# Replacements in a minibinder against Pathogenicity locus

The target is Pathogenicity locus, from Bacillales.

Target sequence, possibly one domain of the protein: MKKSSPKLPLTSEERINLRKCKVKLTEIALMDIPQLTACLQSTSERAKYLRGLAQFQTIPSIGPKLAQWVTELGYYSLEELKNENGADLTNRLEEHFGYWEDPCVEDSLRCIVHHANHSGSEKSWWHFTDERKQYREKNGYPVSRPATSWHDKKDISK

Starting binder: HKSPAQLNMEEQIRRYYQEEREAGEEVDEVTEEEIEEMAREILELAKKLGMTPQALFDFDARVLGL

Backbone model:
Amino acid sequence: MKKSSPKLPLTSEERINLRKCKVKLTEIALMDIPQLTACLQSTSERAKYLRGLAQFQTIPSIGPKLAQWVTELGYYSLEELKNENGADLTNRLEEHFGYWEDPCVEDSLRCIVHHANHSGSEKSWWHFTDERKQYREKNGYPVSRPATSWHDKKDISK
Amino acid sequence: HKSPAQLNMEEQIRRYYQEEREAGEEVDEVTEEEIEEMAREILELAKKLGMTPQALFDFDARVLGL
């Protein structure tokens, strides 16, 4: 799937401010935080969040919703993910949600960690499916894994 | 000339963007040509992965975001 520009939850004001600075959305992932903060006319925290979303969306097959989930785990850059493990991130994400997700979510998290460690890789989430299946067949899931599936989350309203 | 599968997938993609906009998400304009290509890519990838096009679309839309 082609990725030309990240999808970012910019306010109307932030869009205007970025346009005044002549900043293209495709450039945000590589901007230093002081420059981006100044262009947004915002806080460094807002800039880190938006740049983090942009960075995660540079990865083949990774879109804005999974990028948002990675920020919910407290990560705002690929650099911060270098020493992480896709299975562990999956376990933490499911605990955060209170329900278990589609197994391909782990494949996507493994893909993000791979790209944090291998710039220039062209791998996509489905290239990690076999590795995930092998790992989970051998090691399973933690005992604390939520019993509720994402299929049933509507009844839980979470 | 487009197949029924292609037309159906294009319509689901259009609906996805409409629903995102109605939910208040910021959504870039997507051209008909881009929708056509996205549908084609989903159909081709689903075949490669042994998934139904619907299962792949549902995963992309819910989990990854189009």

All structures here are computed, and the effect of each replacement is inferred from how a prediction model rates the interface, with nothing measured.

## p.Ala61Gln

Binder Ala61, in helix 3, hydrogen-bonds through its backbone to target Lys65. Glutamine is predicted to be tolerated, with no real gain, so the starting design stays. The bond persists, probably because it needs no particular side chain. Binder Met51 and Leu64 also pick up contacts with target Cys104 and Trp125, respectively, to no evident benefit.

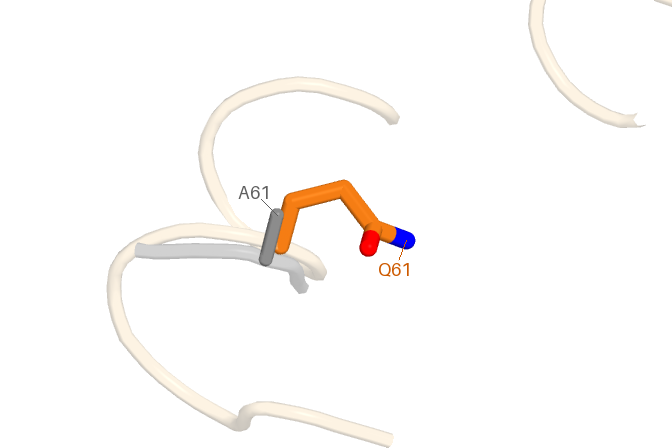
The p.Ala61Gln site, with the old side chain gray and the new one orange; target residues, blue in close-ups, are too distant to appear here. Each close-up shows one of several predicted models, with close polar atoms joined by dashes; the text goes by what most predictions agree on, which may be fewer bonds.

## p.Arg62Glu

Arg62, in binder helix 3, forms a salt bridge with target Glu101 and lies against target Trp150. Reversing its charge is predicted to diminish binding. Glutamate loses both interactions and only grazes target Lys65, Trp69 and Lys154. A shorter, acidic side chain is probably a poor partner for the carboxylate and indole ring that arginine reaches together.

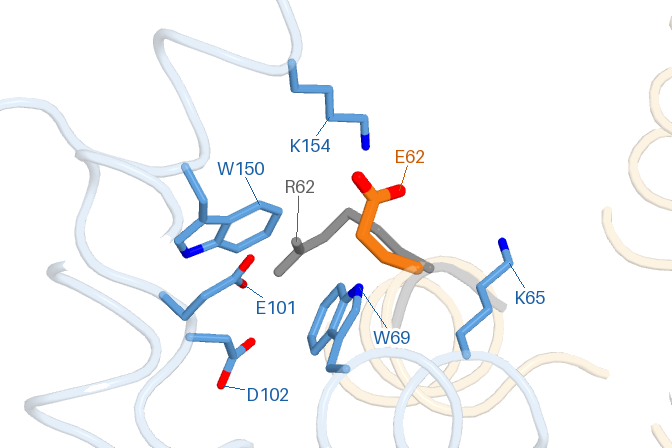
The p.Arg62Glu replacement with target Lys65, Trp69, Glu101, Asp102, Trp150 and Lys154.

## p.Glu20Arg, p.Arg62Leu and p.Leu66Val

Binder Glu20, in helix 1, pairs with target Lys65, while binder Arg62 engages target Glu101 and Trp150. The binder's terminal Leu66 just brushes target Lys7. The variant replacing all three ranks far lower, and the model cannot place it with confidence. Removing two salt bridges is a plausible cause, although the individual effects cannot be separated.

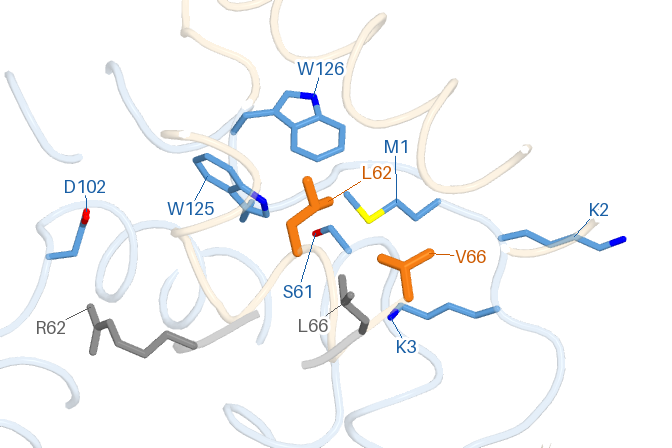
The p.Arg62Leu and p.Leu66Val replacements, laid onto the earlier design's pose, with target residues including Met1, Lys2, Asp102 and Trp125.

## p.Val63Glu

Val63, in binder helix 3, nestles against target Trp69 and Val105 and shares a backbone hydrogen bond with target Leu66. Glutamate here is predicted to be severely damaging. No reliable binding pose emerges, likely because a carboxylate would have to shed water to sit against these nonpolar side chains.

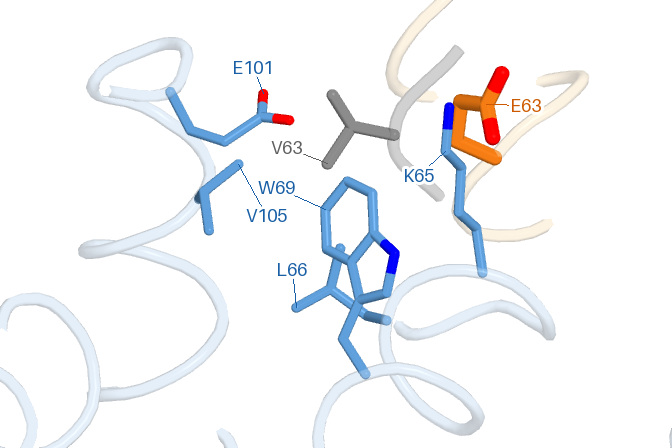
The p.Val63Glu replacement among target Lys65, Leu66, Trp69, Glu101 and Val105.

## p.Leu64Phe

At the end of helix 3, binder Leu64 touches target Leu66 and makes a backbone hydrogen bond with target Lys65. The phenylalanine variant is a poorer predicted binder. It keeps both interactions and adds contacts with target Ile62, Gly63, Ser108 and Trp125, but binder Phe59 loses target Val105. The ring may make room for itself at the expense of neighboring packing.

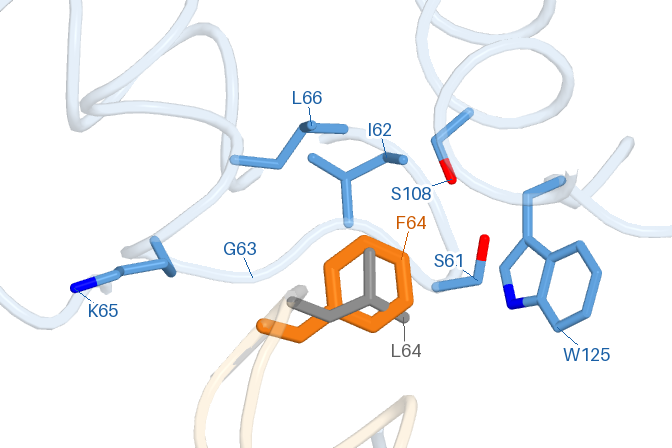
The p.Leu64Phe replacement with target residues including Ile62, Gly63, Leu66, Ser108 and Trp125.

## p.Ala55Arg

Ala55, in binder helix 3, has no consistent contact with the target. Arginine is predicted to boost binding, and this variant becomes the best design so far. The new side chain forms a salt bridge with target Asp102. Its length and positive charge probably let it use an acidic partner that alanine cannot reach.

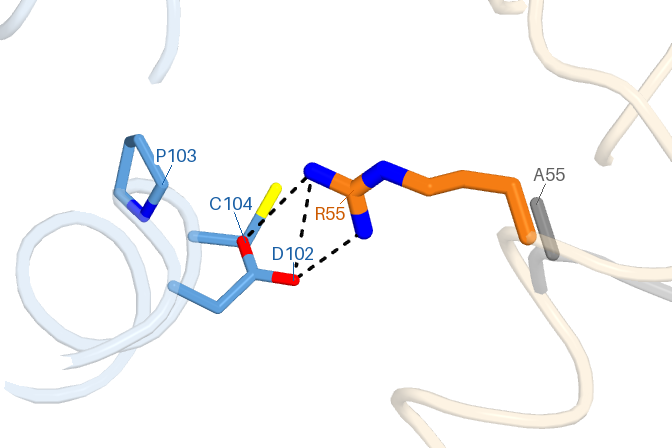
The p.Ala55Arg replacement beside target Asp102, Pro103 and Cys104.

## p.Gly65Ile

Binder Gly65, in the tail after helix 3, lightly touches target Lys3, Gly63, Pro64 and Lys65. With isoleucine, the design is far inferior by the score to the best design so far. Isoleucine rests against target Lys7 and Pro64, and binder Leu64 gains target Trp125, but binder Leu66 loses its backbone hydrogen bond to target Lys7. The tail may need glycine's small size or backbone freedom, both of which a branched side chain removes.

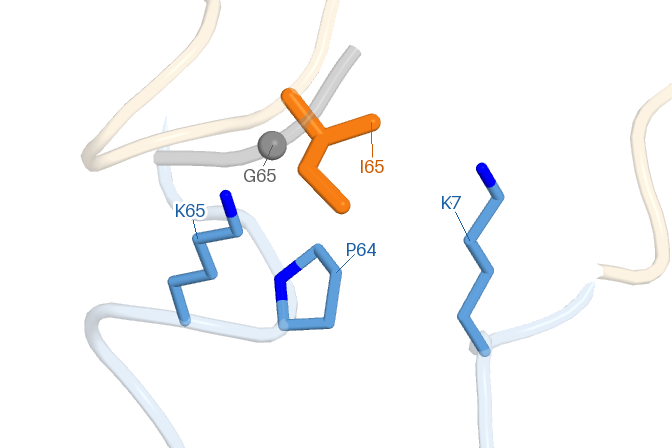
The p.Gly65Ile replacement near target Lys7, Pro64 and Lys65.

## p.Leu49Asp, p.Arg55His and p.Gly65Phe

Leu49, in binder helix 2, lies against target Trp125 and Trp126. Binder Arg55 supplies the new bridge to target Asp102, and binder Gly65 skims the target around Pro64. Together these replacements are predicted to diminish binding sharply, and the binder's placement becomes uncertain. Each is suspect: aspartate puts charge on an aromatic surface, histidine is shorter than arginine and mostly neutral, and phenylalanine adds bulk to the tail.

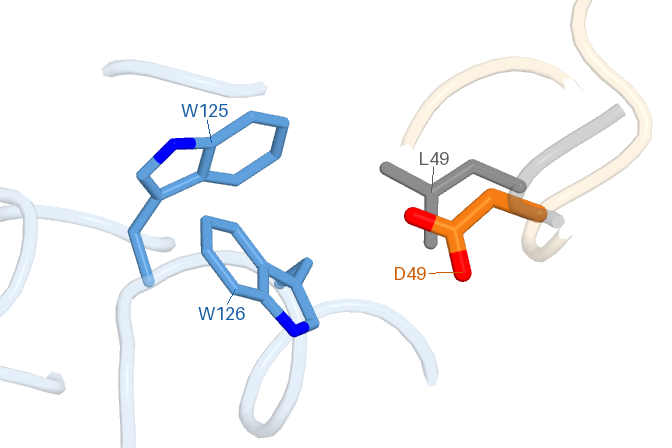
The p.Leu49Asp replacement, superimposed on the earlier design's pose, with target Trp125 and Trp126.

## p.Glu34Arg, p.Phe59Ser and p.Leu64Lys

Binder Glu34, in helix 2, has no stable target partner at this stage. In helix 3, binder Phe59 contacts target Asp102, Cys104, Val105 and Trp125, and binder Leu64 meets target Lys65 and Leu66. This variant is a much poorer predicted binder, with no dependable docking arrangement. Losing the aromatic ring and introducing charge beside a target leucine could both contribute, but neither is tested alone.

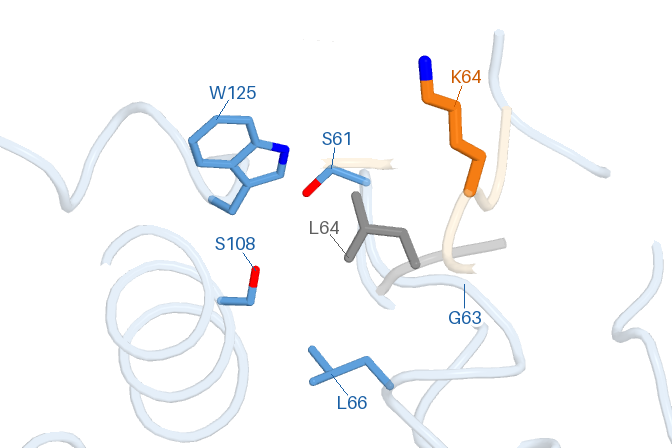
The p.Leu64Lys replacement, laid onto the earlier design's pose, with target Ser61, Gly63, Leu66, Ser108 and Trp125.

## p.Leu64Gln

Here binder Leu64, with its contact to target Leu66 and backbone bond to target Lys65, becomes glutamine. The variant ranks about level with the best design so far and is not kept. Glutamine preserves both interactions and hydrogen-bonds to target Ser108 and the backbone of target Gly63, while binder Leu49 loses target Trp125. The new bonds may merely offset that loss and the cost of partly burying an amide.

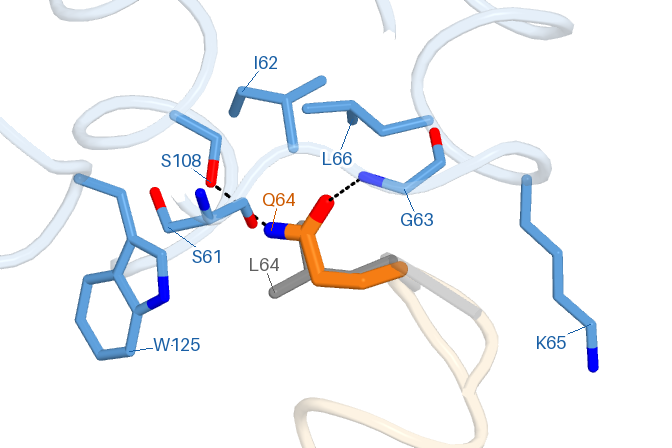
The p.Leu64Gln replacement with target residues including Gly63, Lys65, Leu66 and Ser108.

## p.Leu64Tyr

The same binder leucine, adjoining target Lys65 and Leu66, now becomes tyrosine. This is predicted to be strongly damaging. The ring contacts target Ser61, Ile62 and Gly63 in place of leucine's partners. Backbone bonds from binder Ala61 to target Lys65 and from binder Leu66 to target Lys7 also disappear, though binder Met51 gains target Cys104. As with phenylalanine, an aromatic ring seems too bulky or rigid for this site.

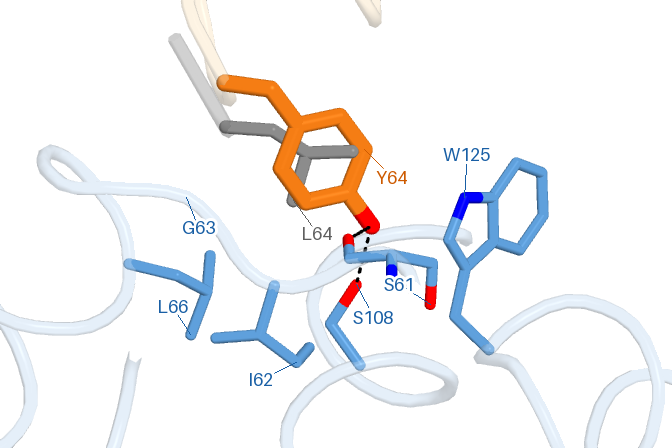
The p.Leu64Tyr replacement among target Ser61, Ile62, Gly63, Leu66, Ser108 and Trp125.

## p.Ala5Glu, p.Asp60Leu and p.Leu64Gln

Binder Ala5, in helix 1, makes no lasting target contact. Binder Asp60, in helix 3, only grazes target Trp125, and binder Leu64 still meets target Lys65 and Leu66. The combination is predicted to be advantageous, and all three replacements join Arg55 in the best design so far.

Binder Glu5 remains without a partner, Leu60 settles against target Trp125, and binder Gln64 hydrogen-bonds to target Gly63 and Ser108. The pose shifts, bringing binder Glu20, Leu49 and Met51 to target Lys7, Thr129 and Cys104, respectively. Helix 3 gives up its backbone bonds to target Lys65 and Leu66, and binder Val63 leaves target Val105. Covering tryptophan with leucine in place of a carboxylate is an attractive explanation, since glutamine alone changes little, but the replacements may act together.

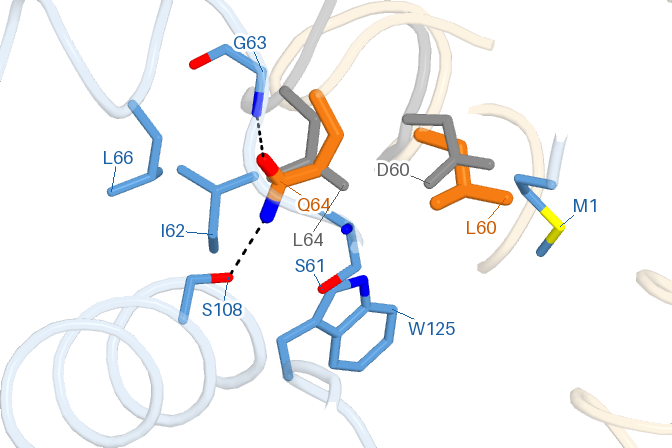
The p.Leu64Gln and p.Asp60Leu replacements with target residues including Gly63, Ser108 and Trp125.

## p.Asn8Lys

Asn8, in binder helix 1, has no regular partner on the target. Lysine is predicted to be tolerated without improving anything, and is not carried forward. It finds no partner either, as expected for a position outside the interface.

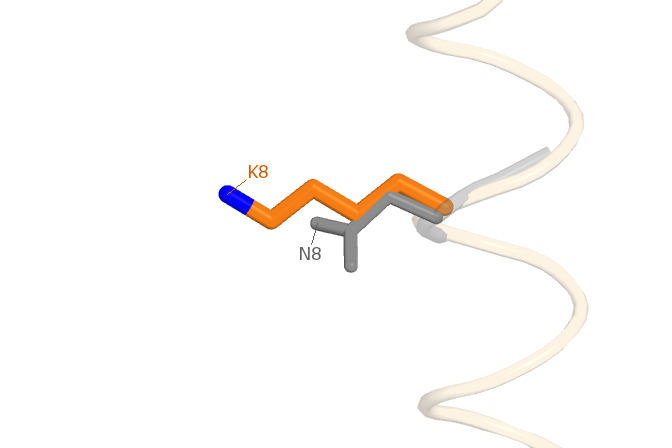
The p.Asn8Lys site, with no target residue close enough to draw.

## p.Asp28Glu

Binder Asp28, in the loop between helices 1 and 2, brushes target Ser4. The glutamate variant is about equal by the score, so aspartate stays. The longer side chain makes only glancing contact with target Lys2 and Ser4, and keeping the same charge at the periphery probably changes little.

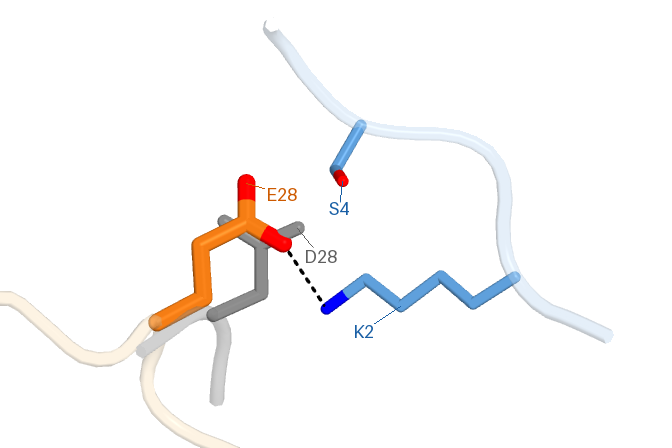
The p.Asp28Glu replacement near target Lys2 and Ser4.

## p.Ile42Asn

Ile42, in binder helix 2, leans on target Met1. Asparagine leaves predicted binding essentially unchanged and is not adopted. It makes no persistent target contact, which suggests that this packing against the target's very first residue contributes little.

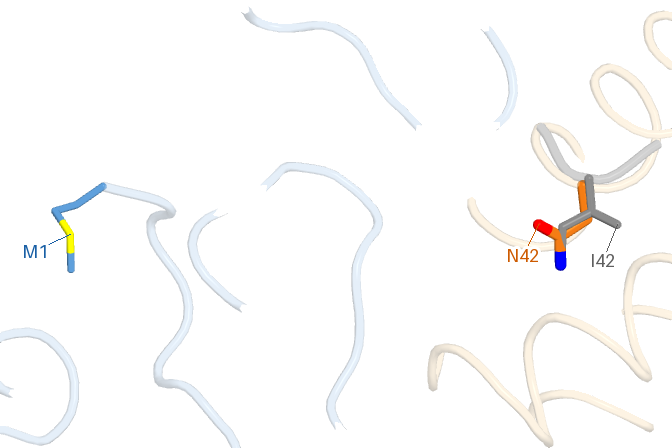
The p.Ile42Asn replacement beside target Met1.

## p.Leu49Val, p.Arg62Lys and p.Leu66Thr

Binder Leu49 now contacts target Trp125, Trp126 and Thr129, with a backbone bond to target Lys133. Binder Arg62 holds target Glu101 and Trp150, while binder Leu66 has no firm contact. The variant ranks far lower than the best design so far.

Valine scarcely reaches target Trp126, lysine keeps the bridge to target Glu101 but loses Trp150, and threonine touches target Met1. Leucine's reach and arginine's flat guanidinium group may both matter against tryptophans, though no single replacement can be blamed.

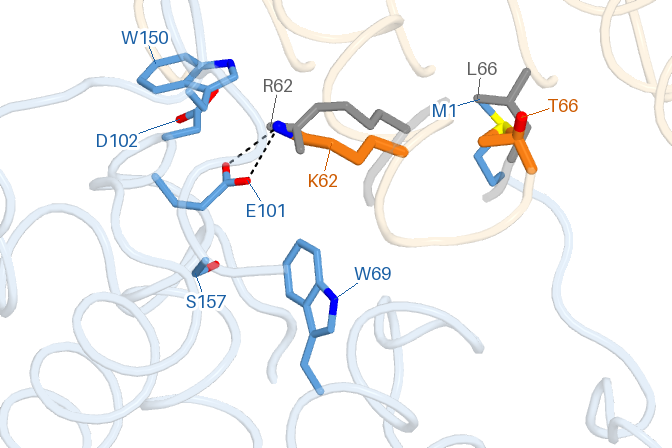
The p.Arg62Lys and p.Leu66Thr replacements with target residues including Met1, Glu101 and Trp150.

## p.Leu60Phe

Binder Leu60 sits against target Trp125. The phenylalanine variant ranks about the same, so leucine remains. The ring retains that contact and adds target Met1 and Trp126, while binder Arg62 gains a backbone bond to target Lys65. Either hydrophobic side chain seems adequate, and the contacts do not explain why the additions bring no gain.

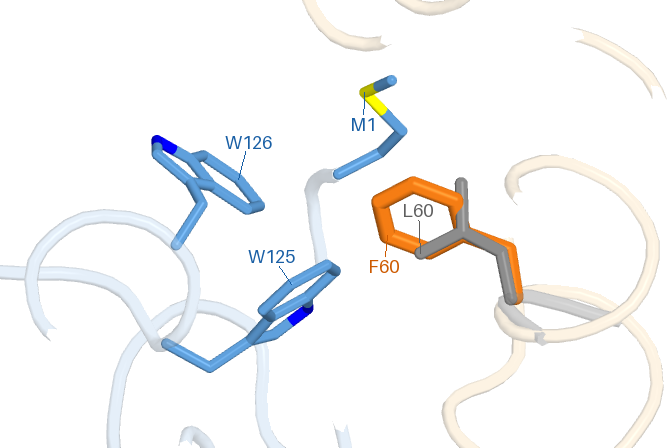
The p.Leu60Phe replacement with target Met1, Trp125 and Trp126.

## The design with p.Ala5Glu, p.Ala55Arg, p.Asp60Leu and p.Leu64Gln

The best design overall carries these four replacements. It ranks far higher than the starting binder, and its interface is predicted with confidence.

Final sequence: HKSPEQLNMEEQIRRYYQEEREAGEEVDEVTEEEIEEMAREILELAKKLGMTPQRLFDFLARVQGL

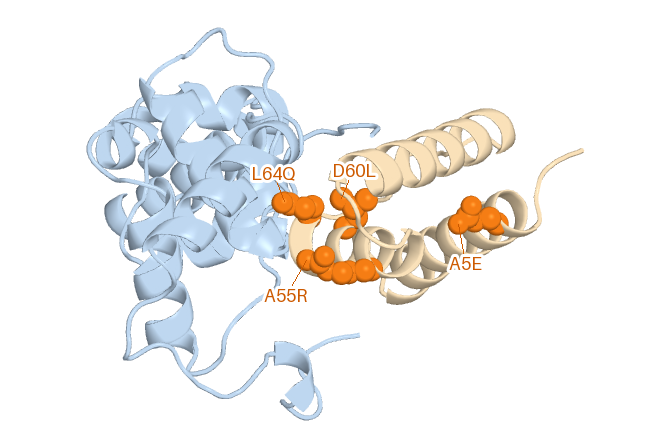
The final complex, with the target pale blue, the binder pale orange and side chains that differ from the start shown as orange spheres.

## What this target wants from a binder

The predictions favor hydrophobic cover for target Trp125 and Trp126, supplied by binder Leu45 and Leu49 in helix 2 and Leu56, Phe59 and Leu60 in helix 3. Phenylalanine serves about as well at binder position 60. Binder Phe59 also reaches target Cys104 and Val105, while nonpolar binder Val63 suits target Leu66 and Trp69.

Alongside this packing, they favor arginines at binder positions 55 and 62, paired with target Asp102 and Glu101, respectively. Binder position 64 accepts leucine or glutamine, the latter bonding to target Gly63 and Ser108, and binder position 65 fares best as glycine among the residues tried.

In the binder, the predictions argue against glutamate at 62 or 63, aromatic rings at 64 and bulk at 65. Shorter or polar residues at 49 and 59 also look risky, although that evidence comes only from combined replacements. Extra contacts alone are a poor guide to predicted binding, especially when they displace existing ones.